Mutations in a minibinder designed against an SCP2 sterol-binding domain

The target was an SCP2 sterol-binding domain-containing protein from Candidatus Bathyarchaeota archaeon.

Target sequence: MSDPFSILKENLEGNLDRITPVIKGWSKVFQFKVSDGEPFYIEFKNDKATVVKGEHKSPIATLIIKKEDLVKIIRGELDANQAFFKGVLKISGNILETLNLKKVLDTLRK

Starting binder sequence: MSEEEEIERELDEIERELDNEEIKEVIELMRFFLRELRKLKAKPKLSEEEEKEKRSILISLRRLRKQLRELAEEVKRREEEENQ

All structures and binding effects described here were predicted by computation, and none was measured experimentally.

The first variant, E53L/I57W in the binder's third helix, had a negative predicted effect, and the starting design remained the parent sequence. W57 kept the isoleucine's contact with target F85 and added a hydrogen bond to its backbone, while L53 only grazed that residue. Binder Q67 stopped packing against target I95, suggesting that the bulky indole may have shifted the helix.

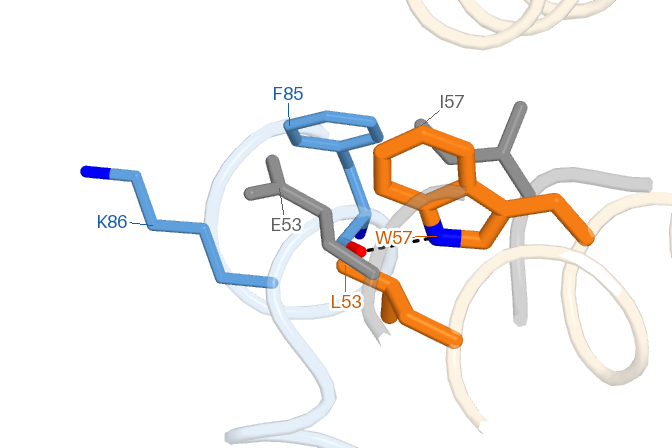
Binder mutations E53L/I57W beside target F85 and K86, with old side chains in gray, new ones in orange and target residues in blue. Here and below, any dashes link polar atoms that lie close in one sampled model; the text counts only contacts that most of the models share.

For L29R/E53V, the predicted effect was strongly negative. L29, in the second helix, had rested against target N81, but the variant had no reliably modelled binding mode. A charge placed near a largely nonpolar surface could have been costly, although V53 may also have contributed.

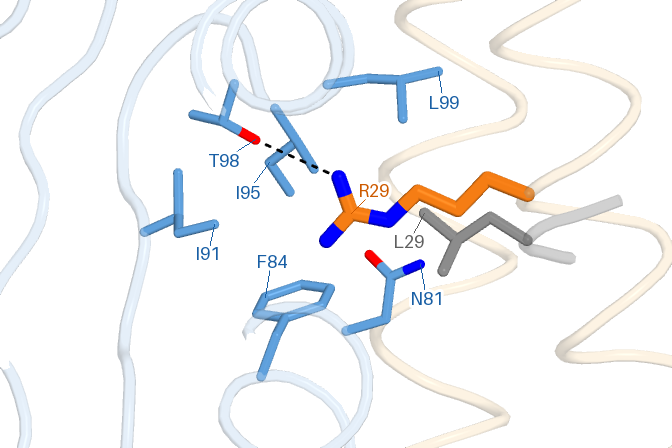
Binder L29R with target N81, F84, I91, I95, T98 and L99.

L29Y/S60W likewise had a strongly negative predicted effect and could not be placed on the target with confidence. Binder S60 had only brushed target F84. Tryptophan may have been too large there, or the tyrosine hydroxyl may have been buried without a partner.

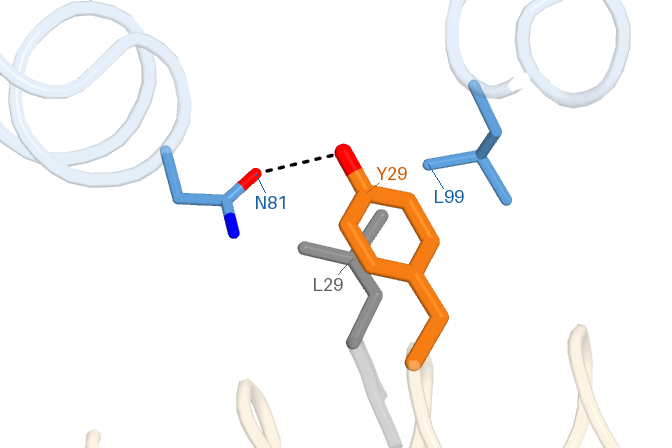
Binder L29Y with target N81 and L99.

Combining E53V with S60I gave a strongly negative prediction, again without a dependable complex. Both original residues had lain at the edge of contact, near target F84, F85 and K86. Their β-branched replacements are less suited to helices than glutamate, but no contacts were available to establish a cause.

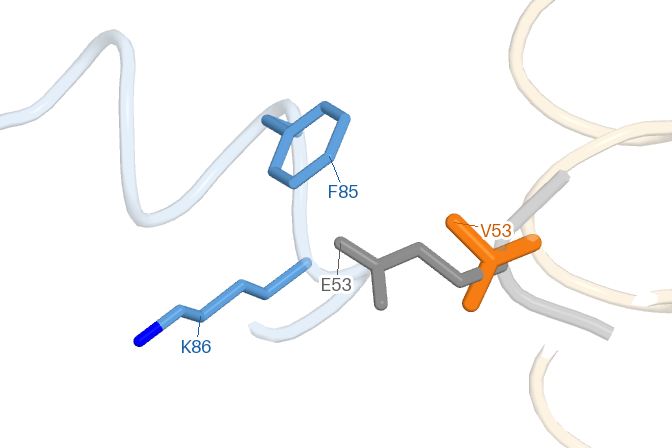
Binder E53V with target F85 and K86.

The predicted effect of L29F/L68F was positive, and this variant became the parent sequence. Where leucine had packed only against target N81, F29 also reached F84 and L99, plausibly filling a hydrophobic space. F68, like the leucine before it, hardly met target L96. The contacts therefore pointed to F29, though neither mutation was tested alone.

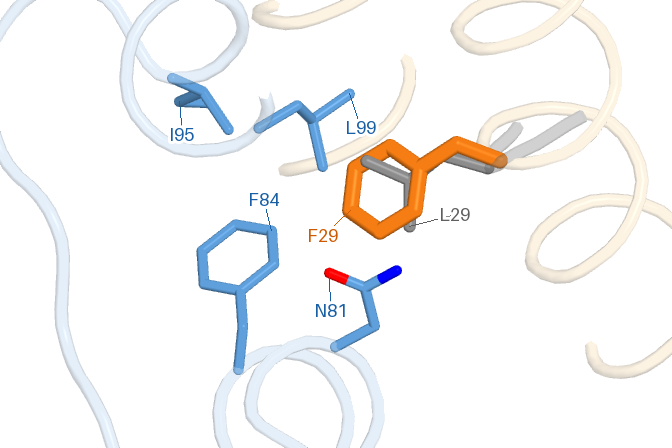
Binder L29F with target N81, F84, I95 and L99.

V26I/F32L/R63L produced a large negative predicted effect. I26 still lay against target L96, but L32 lost the phenylalanine's close contact with target F85. L63 retained packing on target I95 while giving up the arginine's hydrogen bonds to the backbone of I91 and G93. Which change mattered most was unresolved.

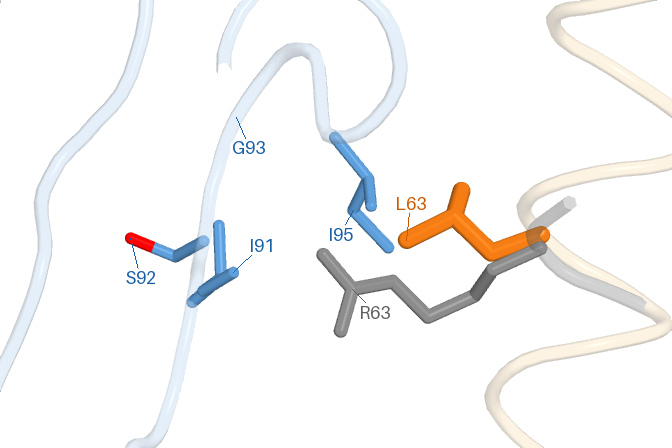
Binder R63L with target I91, S92, G93 and I95.

With E53M/S60N/L64M, the predicted effect was positive, and all three mutations were carried forward. M53 and N60 turned marginal contacts into packing against target F85 and F84, respectively, and M64 extended from target I95 to L96. Binder E22 gained a hydrogen bond to target N100, whereas binder Q67 and L71 lost packing on I95 and L96, respectively. Flexible methionines and a modestly larger residue at 60 may have fitted the surface more closely.

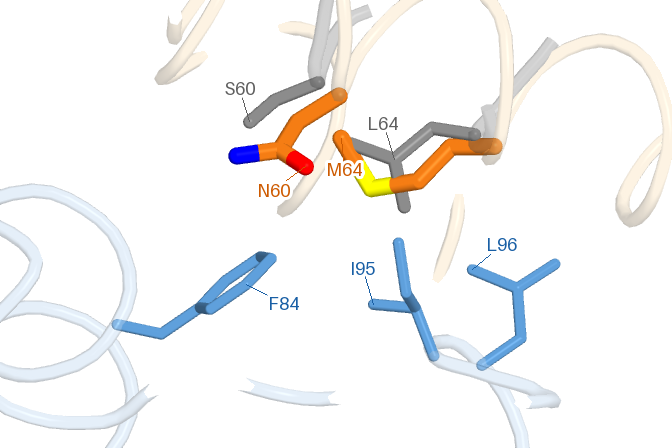
Binder S60N/L64M with target F84, I95 and L96.

F29V/I57V left predicted binding essentially unchanged and was not retained. V29 kept target L99 but lost N81 and F84, while V57 stayed on target F85. New contacts from binder F32 to target Q82 and from binder L71 to target L96 may have offset the loss of the ring.

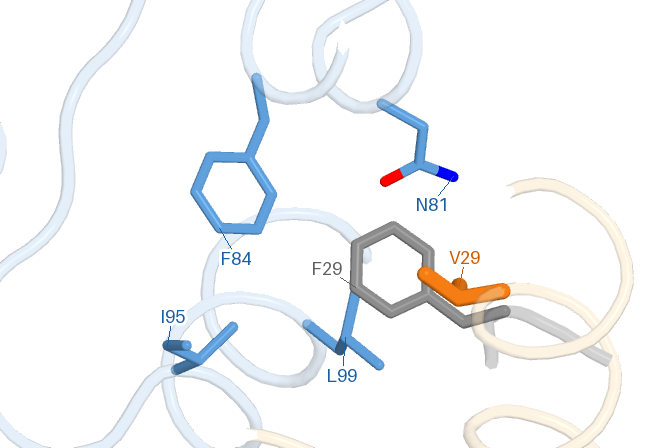
Binder F29V with target N81, F84, I95 and L99.

A negative effect was predicted for F33M/E36R. M33 still met target F84 and F85, and R36 met F85 as the glutamate had, so the contacts did not explain the decline. Methionine may have complemented these two target rings less well than an aromatic side chain.

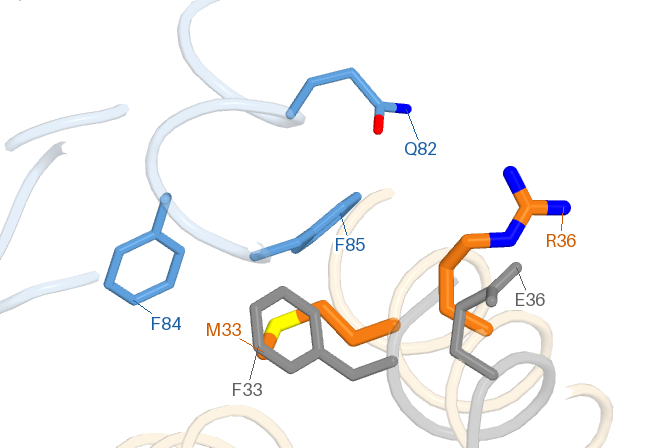
Binder F33M/E36R with target Q82, F84 and F85.

N60D/Q67F also had a negative predicted effect. Binder Q67 had formed hydrogen bonds to the backbone of target G93 and I95, whereas F67 could only lie against G93, N94 and L96. Binder R63 lost its bond to G93, and M53 its packing on target F85. Unsatisfied backbone groups, or the new charge of D60 against target F84, could have been responsible.

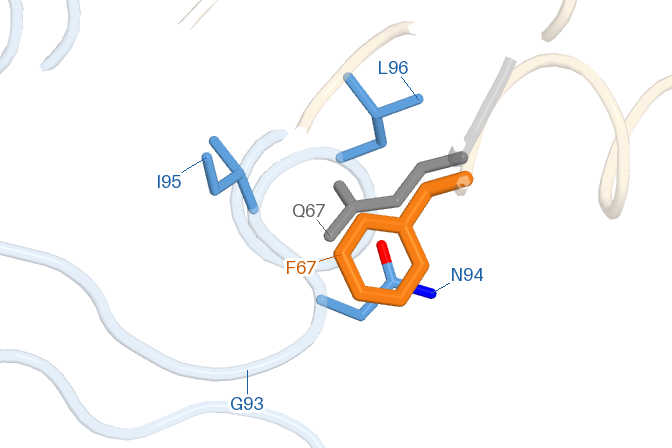
Binder Q67F with target G93, N94, I95 and L96.

V26A/I57A had a positive predicted effect and became the parent sequence. Although smaller, A26 and A57 preserved the contacts with target L96 and F85, respectively. Binder F32 gained packing on target N81 and Q82, and binder L40 reached F85. Alanine favors helices, and its small size may have let the binder settle closer to the target.

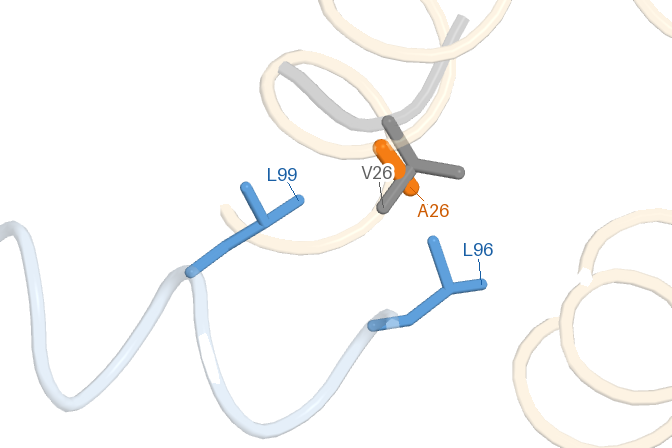
Binder V26A with target L96 and L99.

For E36R/L37F, the predicted effect was neutral, and the parent sequence was kept. R36 packed against target F85 like the glutamate, F37 remained peripheral, and binder F32 lost contact with F85. This tolerance of R36 hinted that F33M had caused the earlier decline, although the backgrounds differed.

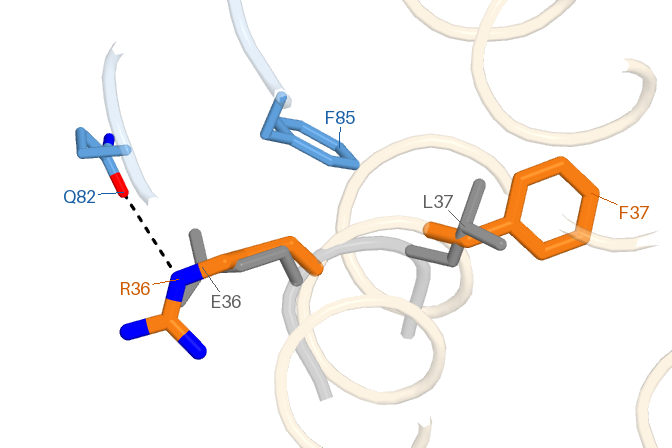
Binder E36R/L37F with target Q82 and F85.

F32W/R63V made no appreciable predicted difference and was not adopted. W32 covered target N81, Q82 and F85 as phenylalanine had. V63 stayed on target I95 without the arginine's backbone hydrogen bonds, which suggested that these were dispensable, perhaps because binder N60 now also packed against I95.

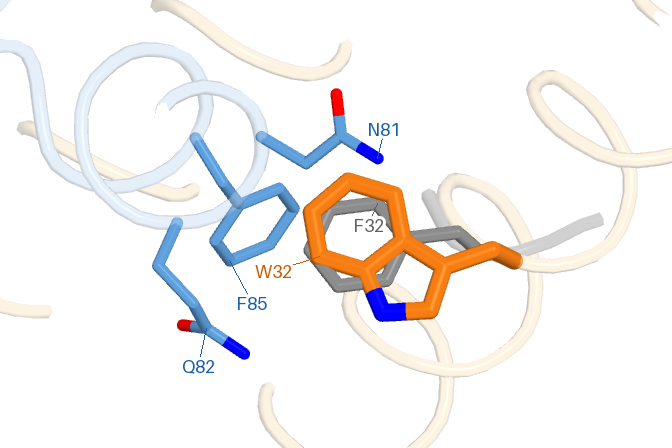
Binder F32W with target N81, Q82 and F85.

The prediction for M53I/R63I was also neutral, leaving the parent sequence in place. I53 preserved the methionine's contacts with target F85 and K86, so β-branching at 53 was not in itself prohibitive. I63 lost the hydrogen bonds but kept its contact with target I95, which binder N60 again reached.

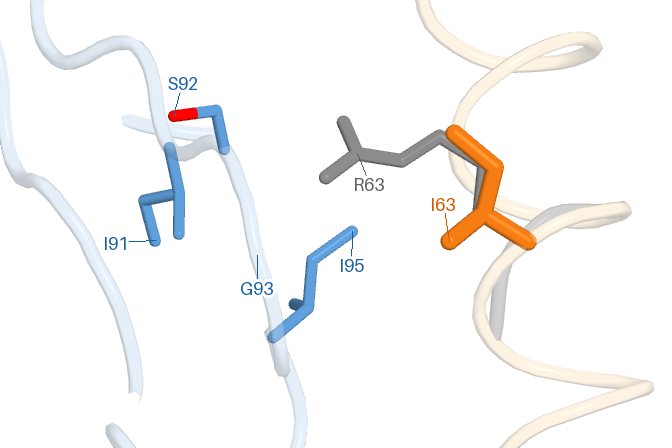
Binder R63I with target I91, S92, G93 and I95.

F32E/R63K had a negligible predicted effect and was set aside. E32 exchanged aromatic packing for a hydrogen bond to target N81, close to the like charge of target D79, while K63 kept only the packing on target I95. Binder F29 and M30 reached target L96 as A26 left it, and binder E36 bonded to target Q82, so gains and losses may have balanced.

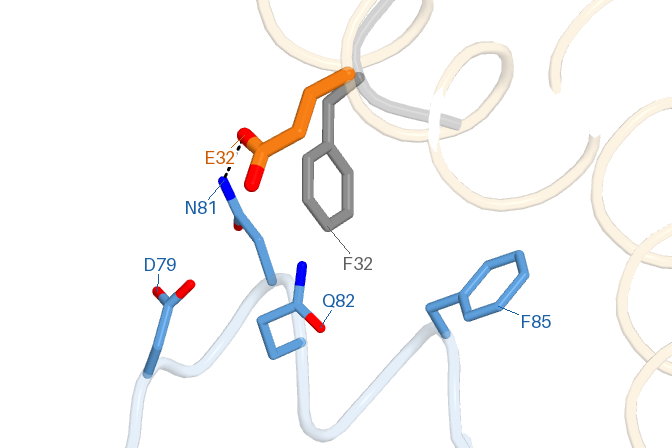
Binder F32E with target D79, N81, Q82 and F85.

E22A/F33K/N60Q gave a strongly negative predicted effect. K33 scarcely reached target F84 and F85, against which phenylalanine had packed, and binder A57 also lost F85. Q60 remained on F84, and A22 gave up only a faint contact with target N100. Replacing a ring with a charge beside the two target phenylalanines was the likeliest cause, though it was not isolated.

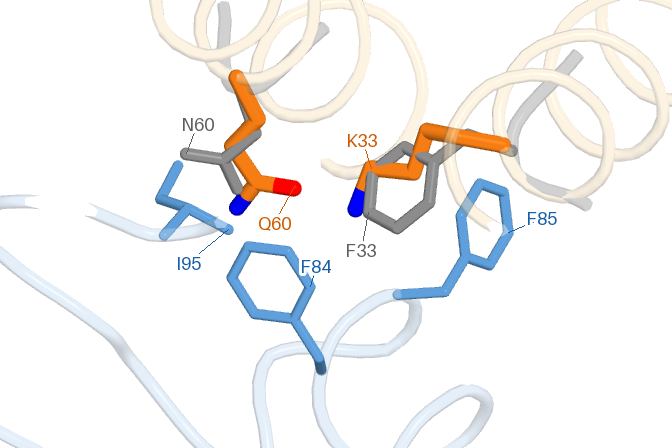
Binder F33K/N60Q with target F84, F85 and I95.

With F33W/L40V, the predicted effect was neutral, and the parent sequence stood. W33 maintained packing against target F84 and F85, consistent with a preference for an aromatic residue there, and V40 still touched F85. Binder F32 lost F85, while binder N60 gained target I95.

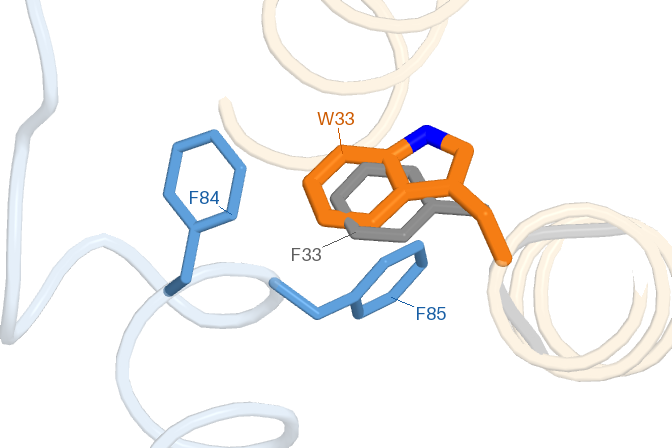
Binder F33W with target F84 and F85.

The best design overall carried V26A/L29F/E53M/I57A/S60N/L64M/L68F. Its interface was modelled with confidence, and its predicted binding was far better than that of the starting design.

Final binder sequence: MSEEEEIERELDEIERELDNEEIKEAIEFMRFFLRELRKLKAKPKLSEEEEKMKRSALINLRRMRKQFRELAEEVKRREEEENQ

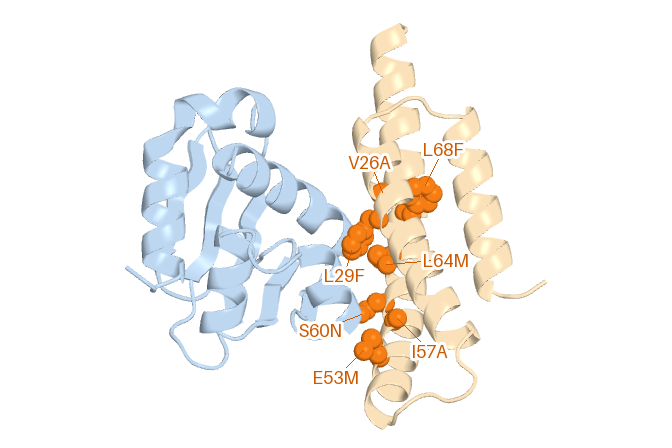
The final complex, with the target in pale blue, the binder in pale orange and side chains that differ from the start as orange spheres.

Overall, the predictions favored close, mostly nonpolar coverage of target F84, F85, I95, L96 and L99 by the binder's second and third helices, although all mutations were assessed in combination. The preferred binder residues were an aromatic at 33, phenylalanine at 29 (with valine tolerated), methionine or isoleucine at 53, methionine at 64, asparagine at 60 and alanine at 26 and 57. Glutamine at 67 supplied hydrogen bonds to the backbone of target G93 and I95, and binder E25, which was never varied, formed a salt bridge with target K103. Positions 32, 36 and 63 were more permissive, although the variant with leucine at both 32 and 63 fared poorly. The predictions disfavored variants with a positive charge at 29 or 33, tyrosine at 29, methionine at 33, valine at 53, tryptophan at 57, bulky or acidic residues at 60, or phenylalanine at 67.